# Minibinder design against a Bacteroidales MmcQ-like protein

Target, the MmcQ-like protein from Bacteroidales: MDILEVHEYCLSLPFATEDMPFGDDVVTLRVGGKIFAMLNLVDTTRVSLKCDPDYAEKLREHYEAIRPAWHMNKRHWNDVGLAAAVPSPLLRSLIRHSYNCVVRGLPRAFRDTVPPLSESED

Starting binder: GEKSFAEEIAELEADARRRFRELKRRQGVPSRQDEFDHRIELLKIRGKWDRHQYKLRGGEYEDEDEREYYRNQ

A model of the two together, with the target as the first chain:
């Protein structure tokens, strides 16, 4: 998936919104007001995604294109390579995983309205 | 005459939309890249407005992830 496809996919998720709080170089994608993905418009070769810390560590061991995020908390965020750097089904599952990670941290009233997404690769 | 910040933002949006209409008129169906670029241009303009309004109110980032992003710049 390229940056255009990732952007479109992120916006297809329930209640997803976007904005640019940090200037002109980064698009943030949010659910419930919280960031689940960040797209760098200057370096379009990666996306920043939230991840369970134990899962993130395993992903980094298996995929050279998955690394601790440059600008986010390195325990909870990965930078994931775009284009053909990882299989597209995996990338879509990691986007959904990030979305679910964010939703779990939202107020209970919001969580009750947003069912968890499947994280199976497809 | 003299323009307010709100008027400058409105003019930027109007110009961006006019240029995209012109592109569609000349080329027909815009490419995926053209649509993305236009959407991003509008987001940049909206972001400029939002940052201006937020900073004028003395606000700070409420989201821990936003604060973390700024710390790692």

All structures and changes in binding described here are computed by a structure prediction model, not measured.

## Helix 2 and the binder loop along target E18–D24

The first mutant, K44Y+R51V in helix 2, is predicted to be damaging relative to the starting design, which remains the template. Binder R51 hydrogen-bonds to the backbone of target M20, lies against G23 and forms a salt bridge with D24; valine, short and nonpolar, keeps none of this. Tyrosine at 44 still meets target D24 but trades M20 for G23. Removing two positive charges beside an aspartate may be the cost.

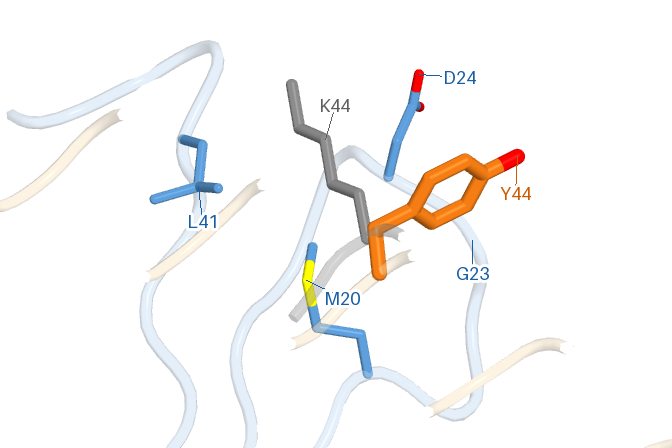
K44Y near target M20, G23, D24 and L41, with the old side chain gray, the new one orange and target residues blue. In every panel, a dashed line is a polar contact in that particular model; the description keeps to bonds found in a majority of the models.

Y61E+E66Q is predicted to be tolerated, with no real change, and the template stays. In the binder's loop, Y61 touches target F22 and hydrogen-bonds to the P21 backbone, whereas glutamate finds no lasting partner. In helix 3, Q66 replaces the salt bridge to target R30 with a hydrogen bond and rests against P21 and F22. Binder Y70 picks up a bond to the P21 backbone, which may compensate.

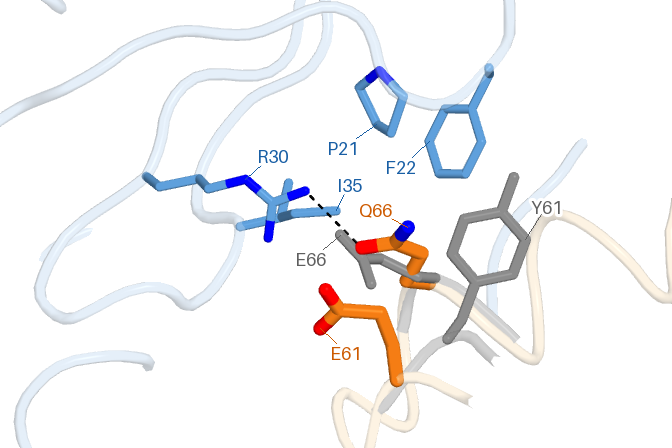
Y61E and E66Q with target P21, F22, R30 and I35.

For R51H+N72R, the predicted effect is damaging, and neither edit is kept. Histidine only grazes target P21–G23, without arginine's bonds to M20 and D24. In helix 3, R72 still touches target H71 but loses the hydrogen bonds of N72 and brings a positive charge near target K74. Either the lost bonds or the repulsion could be responsible.

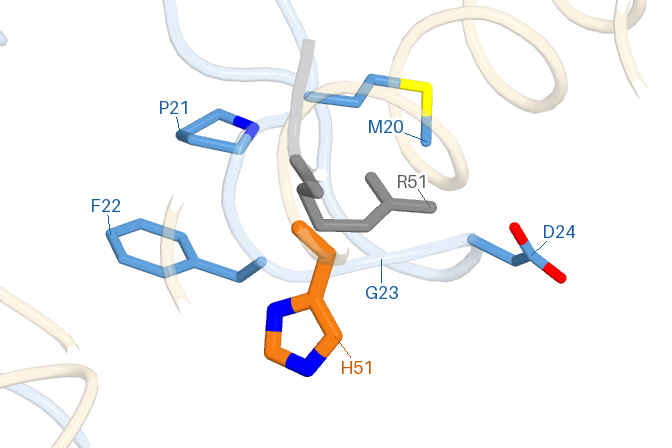
R51H beside target M20–D24.

R39Y+L43F is predicted to be severely damaging. In the template's helix 2, R39 forms a salt bridge with target E18, and L43 sits against E18 and M20. The mutant cannot be placed reliably on the target, so its contacts are unknown. Two rings may crowd this surface while removing a charge pair.

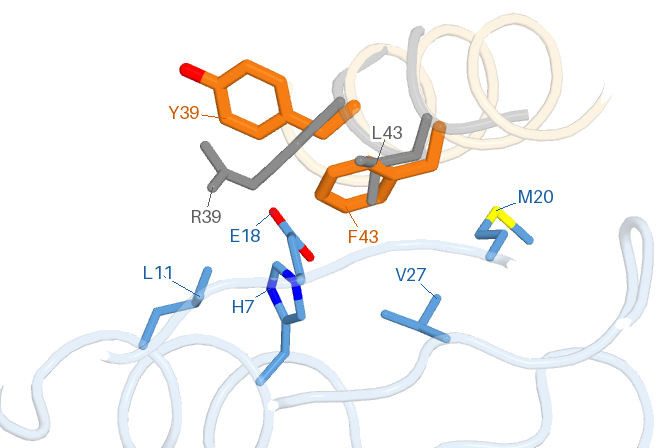
L43F and R39Y laid onto the template's pose, near target H7, L11, E18, M20 and V27.

I40L+R51H is predicted to be advantageous and becomes the template. The binder shifts on the target: position 40 in helix 2 moves from target L41 to T44, binder F36 leaves H7 and gains D2 and I3, and binder R39 reaches L4. The salt bridge from binder R32 to target E8 disappears. This time H51 keeps the hydrogen bond to the target's M20 backbone and lies against G23 and D24. Since R51H also appears in a damaging pair, its value seems to depend on the accompanying edit and the pose.

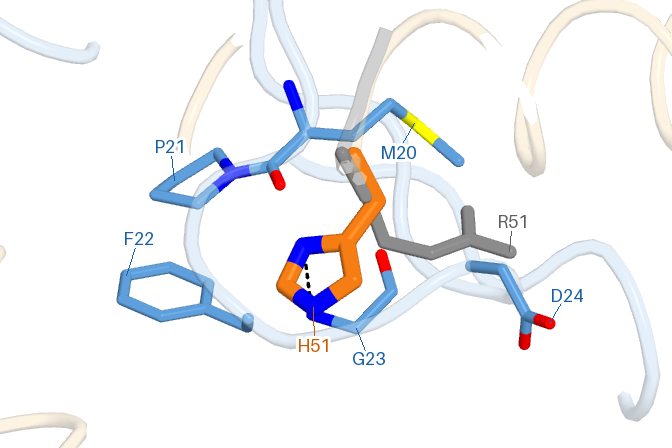
R51H with target M20–D24, the old binder laid onto the new pose.

## Contacts around target D24, K34 and L41

The prediction for K48S+E62I is strongly damaging. In the shifted template, K48 of helix 2 supplies a salt bridge to target D24, which serine reduces to a hydrogen bond. In the loop, the backbone of E62 bonds to target K34, while isoleucine only brushes that residue. Binder Y61 also loses target R30 and G33, so a weaker hold on D24 and a disturbed loop may both contribute.

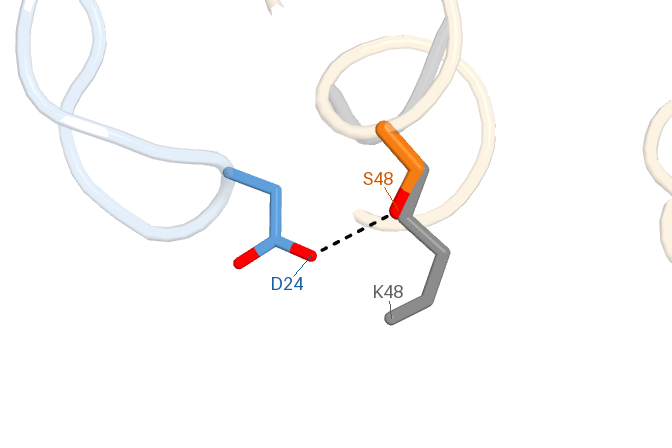
K48S next to target D24.

K44L+E62A is predicted to be damaging. Binder K44 now rests against target L41, and leucine preserves that contact. A62 loses the backbone bond to target K34, and binder Y61 again leaves R30 and G33. A backbone bond needs no particular side chain, so glutamate may help by positioning the loop, although the lost charge at 44 could matter too.

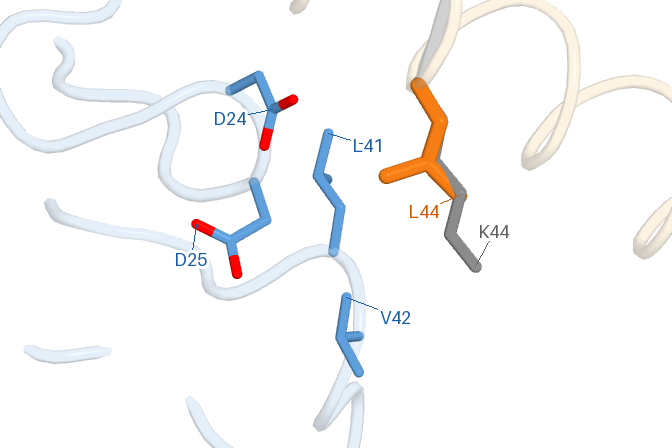
K44L among target D24, D25, L41 and V42.

With L43A+E66S, the predicted result is severely damaging, and no dependable binding arrangement emerges. In the template, L43 lies against target H7 and L41, while E66 touches F22 and pairs with R30. Both replacements are smaller, so they probably give up nonpolar contact at one site and a salt bridge at the other.

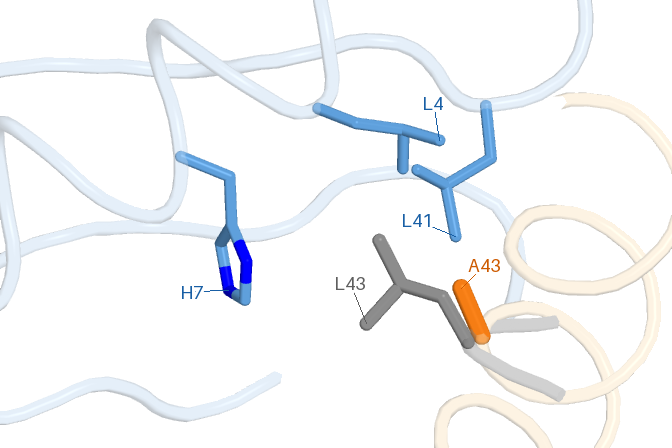
L43A laid onto the template's pose, with target L4, H7 and L41.

F36L+K44E is also predicted to be heavily damaging, leaving the binder's placement uncertain. The F36 ring in helix 2 spans target D2, I3 and L4, a surface that leucine may cover less well. Position 44 touches target L41, but reversing its charge near the acidic D24 and D25 could cause repulsion.

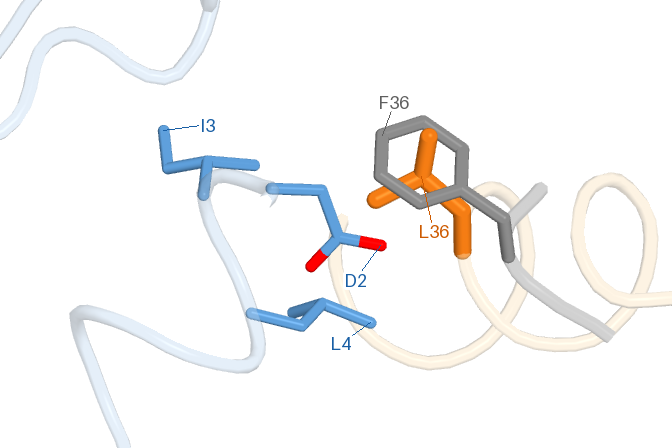
F36L with target D2, I3 and L4.

## Target E18 and the helix 3 face near H71

D50L+N72Q is predicted to be advantageous, and both edits join the template. In helix 2, D50 touches target M20; leucine keeps that contact and extends to E18. A nonpolar side chain suits methionine and removes a negative charge near the glutamate. Q72 gives up the hydrogen bond to the target's H71 backbone and only skims W70–K74. The contacts make D50L the likelier source of the gain, though neither edit is tested alone.

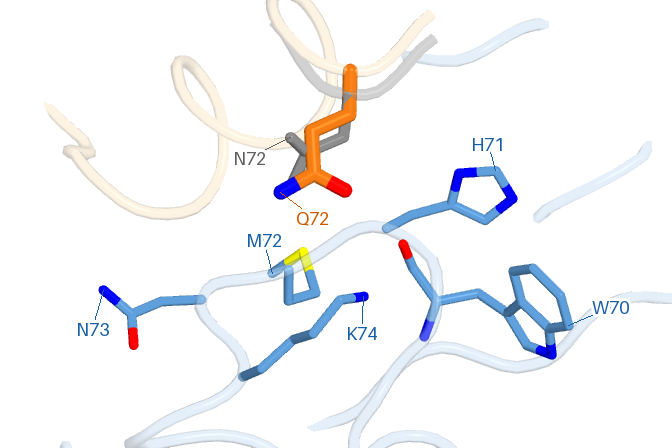
N72Q alongside target W70–K74.

R46N+Y69V is predicted to be tolerated, ranking about level with the template, which is retained. In helix 2, asparagine loses the salt bridge from R46 to target E18. In helix 3, valine keeps tyrosine's contacts with target F22, M38 and M72 but no longer reaches H71. The salt bridge appears dispensable here, and a smaller nonpolar group seems enough for this hydrophobic patch.

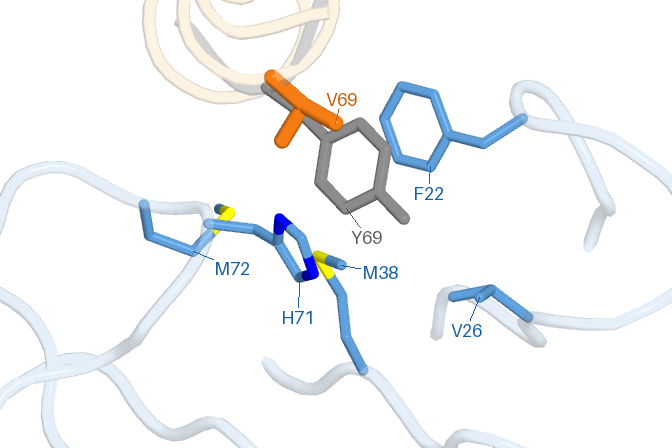
Y69V with target F22, V26, M38, H71 and M72.

L40Q+D65E is predicted to be very damaging. Glutamine exchanges leucine's contact with target T44 for a hydrogen bond to the L41 backbone. In helix 3, E65 reproduces what D65 does: a salt bridge to target K50, contact with M72 and W77, and a hydrogen bond to W77. The contacts do not explain so large a drop; a polar group at 40 or strain from the longer acid are both possible causes.

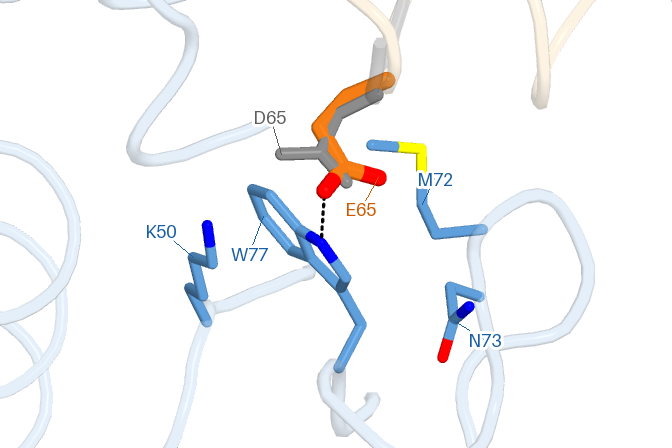
D65E with target K50, M72, N73 and W77.

## Helix 2 against target L4 and L41

For F36L+L43Q, the prediction is again severely damaging. L36 retains target L4 but loses D2 and I3. Q43 leaves target H7 for L4 and sets a polar amide against L41. Both edits plausibly weaken the same largely hydrophobic patch, and their shares cannot be separated.

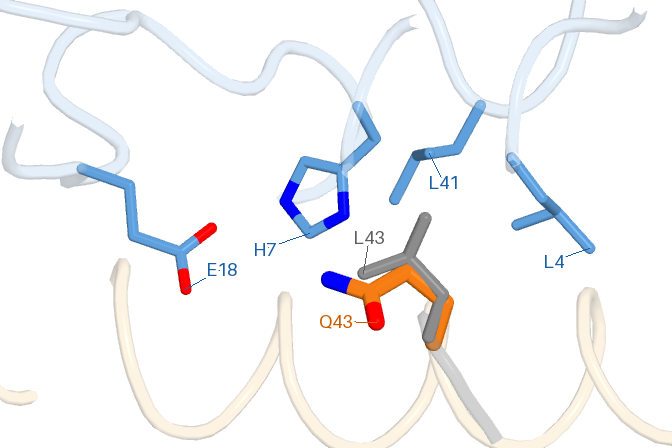
L43Q near target L4, H7, E18 and L41.

K44Y+K48H is predicted to be damaging. Tyrosine keeps target L41 and adds D25, while H48 replaces the salt bridge to target D24 with a hydrogen bond. Both positions stay in contact, but two lysines give way to largely neutral rings, suggesting that this acidic loop prefers positive partners.

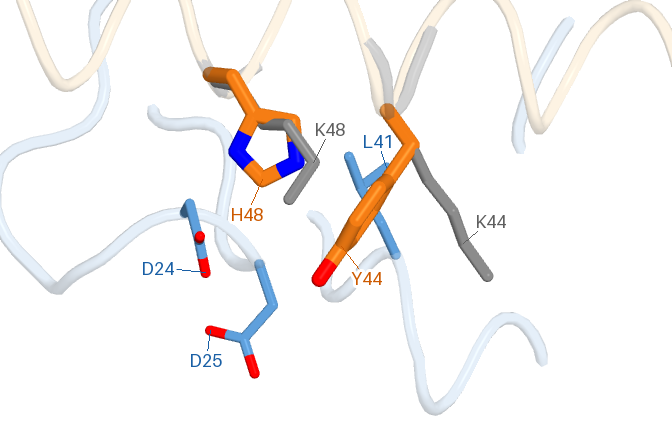
K44Y and K48H with target D24, D25 and L41.

L43W+E66V is predicted to be damaging as well. Tryptophan keeps target H7 and L41 and also reaches I3, L4, V27 and L39. V66 stays against target P21 and F22 but cannot pair with R30, and binder Y61, E62 and D63 lose contacts with R30 or K34. Broader contact at 43 does not make the pair favorable, though the ring itself need not be the cause.

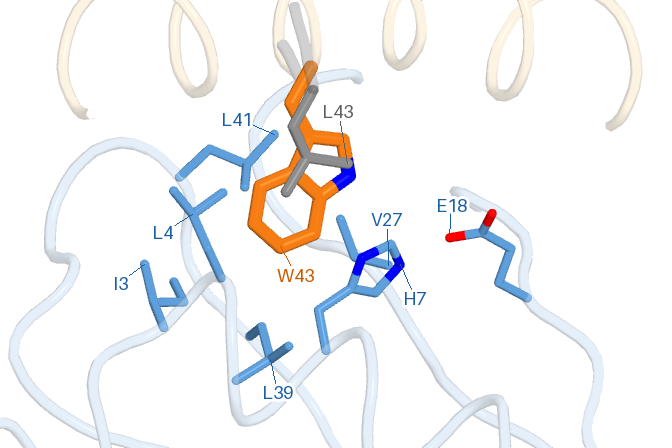
L43W among target I3, L4, H7, E18, V27, L39 and L41.

## The binder loop and helix 3 around target F22 and R30

R46K+Y70V is predicted to be tolerated, without enough change to replace the template. Lysine preserves the salt bridge to target E18. In helix 3, V70 still touches target F22 but lacks the hydroxyl to bond with the P21 backbone. Binder Y61 moves from target R30 onto P21 and F22, perhaps compensating. Binder E62 loses its bond to target K34 and D63 its salt bridge to R30, so neither seems essential.

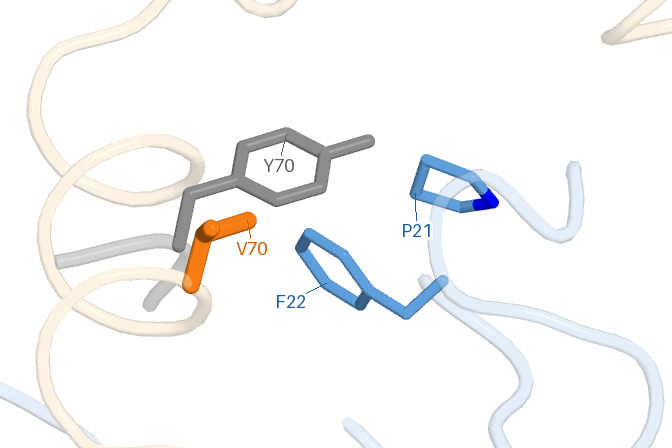
Y70V beside target P21 and F22.

D63E+Y69V is predicted to be damaging. In the loop, D63 pairs with target R30, touches K34 and hydrogen-bonds to the I35 backbone; the longer glutamate holds none of these. V69 keeps target F22 and M72 but loses H71 and, this time, M38. Because Y69V is tolerated alongside R46N, D63E is the likelier cause, with side-chain length apparently mattering even at equal charge.

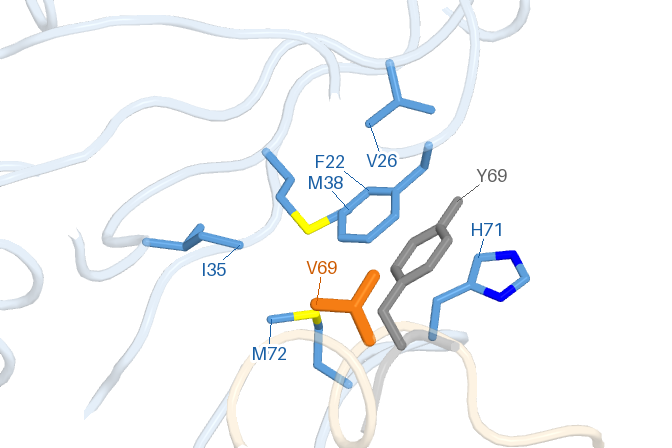
Y69V near target F22, V26, I35, M38, H71 and M72.

The predicted effect of D65Y+E66D is damaging. Tyrosine retains only target M72, giving up the salt bridge to K50 and the hydrogen bond to W77. D66 still pairs with target R30 but no longer reaches P21 and F22. Lost charge pairing and shorter reach may both count.

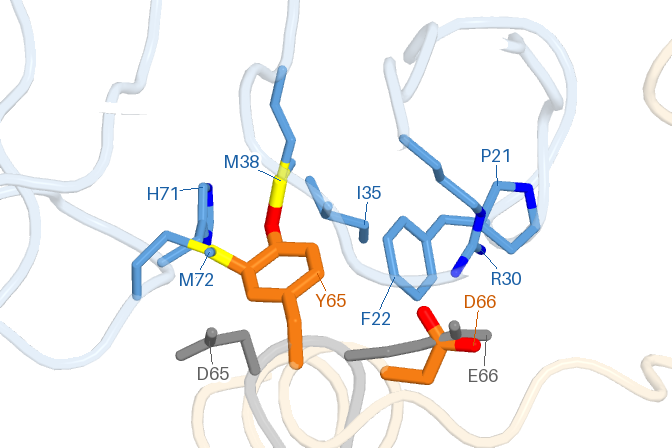
D65Y and E66D with target P21, F22, R30, I35, M38, H71 and M72.

## What the target wants from a binder

The best design carries I40L+D50L+R51H+N72Q. It is predicted to bind far better than the starting design, with a confidently modelled interface.

Its sequence: GEKSFAEEIAELEADARRRFRELKRRQGVPSRQDEFDHRLELLKIRGKWLHHQYKLRGGEYEDEDEREYYRQQ

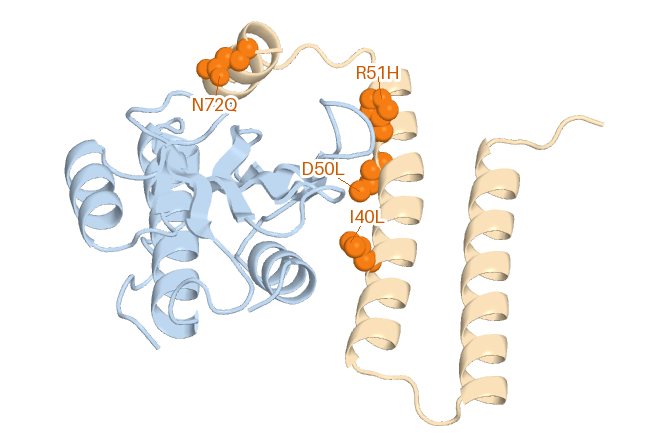
The whole final complex, with the target pale blue, the binder pale orange and side chains that differ from the start as orange spheres.

Every mutant pairs two edits, so preferences at single positions are inferences. On helix 2, the predictions favor nonpolar side chains: F36 over target D2–L4, L40 against T44, L43 against H7 and L41, and L50 beside E18 and M20. Near the target's acidic D24 loop, they favor lysines at binder 44 and 48, with H51 bonding to the M20 backbone in the shifted pose.

In the binder's loop and helix 3, they favor acids of the right length: E62 near target K34, D63 at R30 and I35, and D65 at K50 and W77. E66 spans target P21, F22 and R30, although glutamine is tolerated there in one pair. Binder 46 is permissive, and 69 and 70 can each take valine while staying against target F22.

The predictions argue against shrinking F36, putting polar groups at 40 or 43, shrinking L43, removing the positive charges facing target D24, lengthening D63 and placing arginine near target K74. Neither added contacts nor a conserved charge guarantees better predicted binding.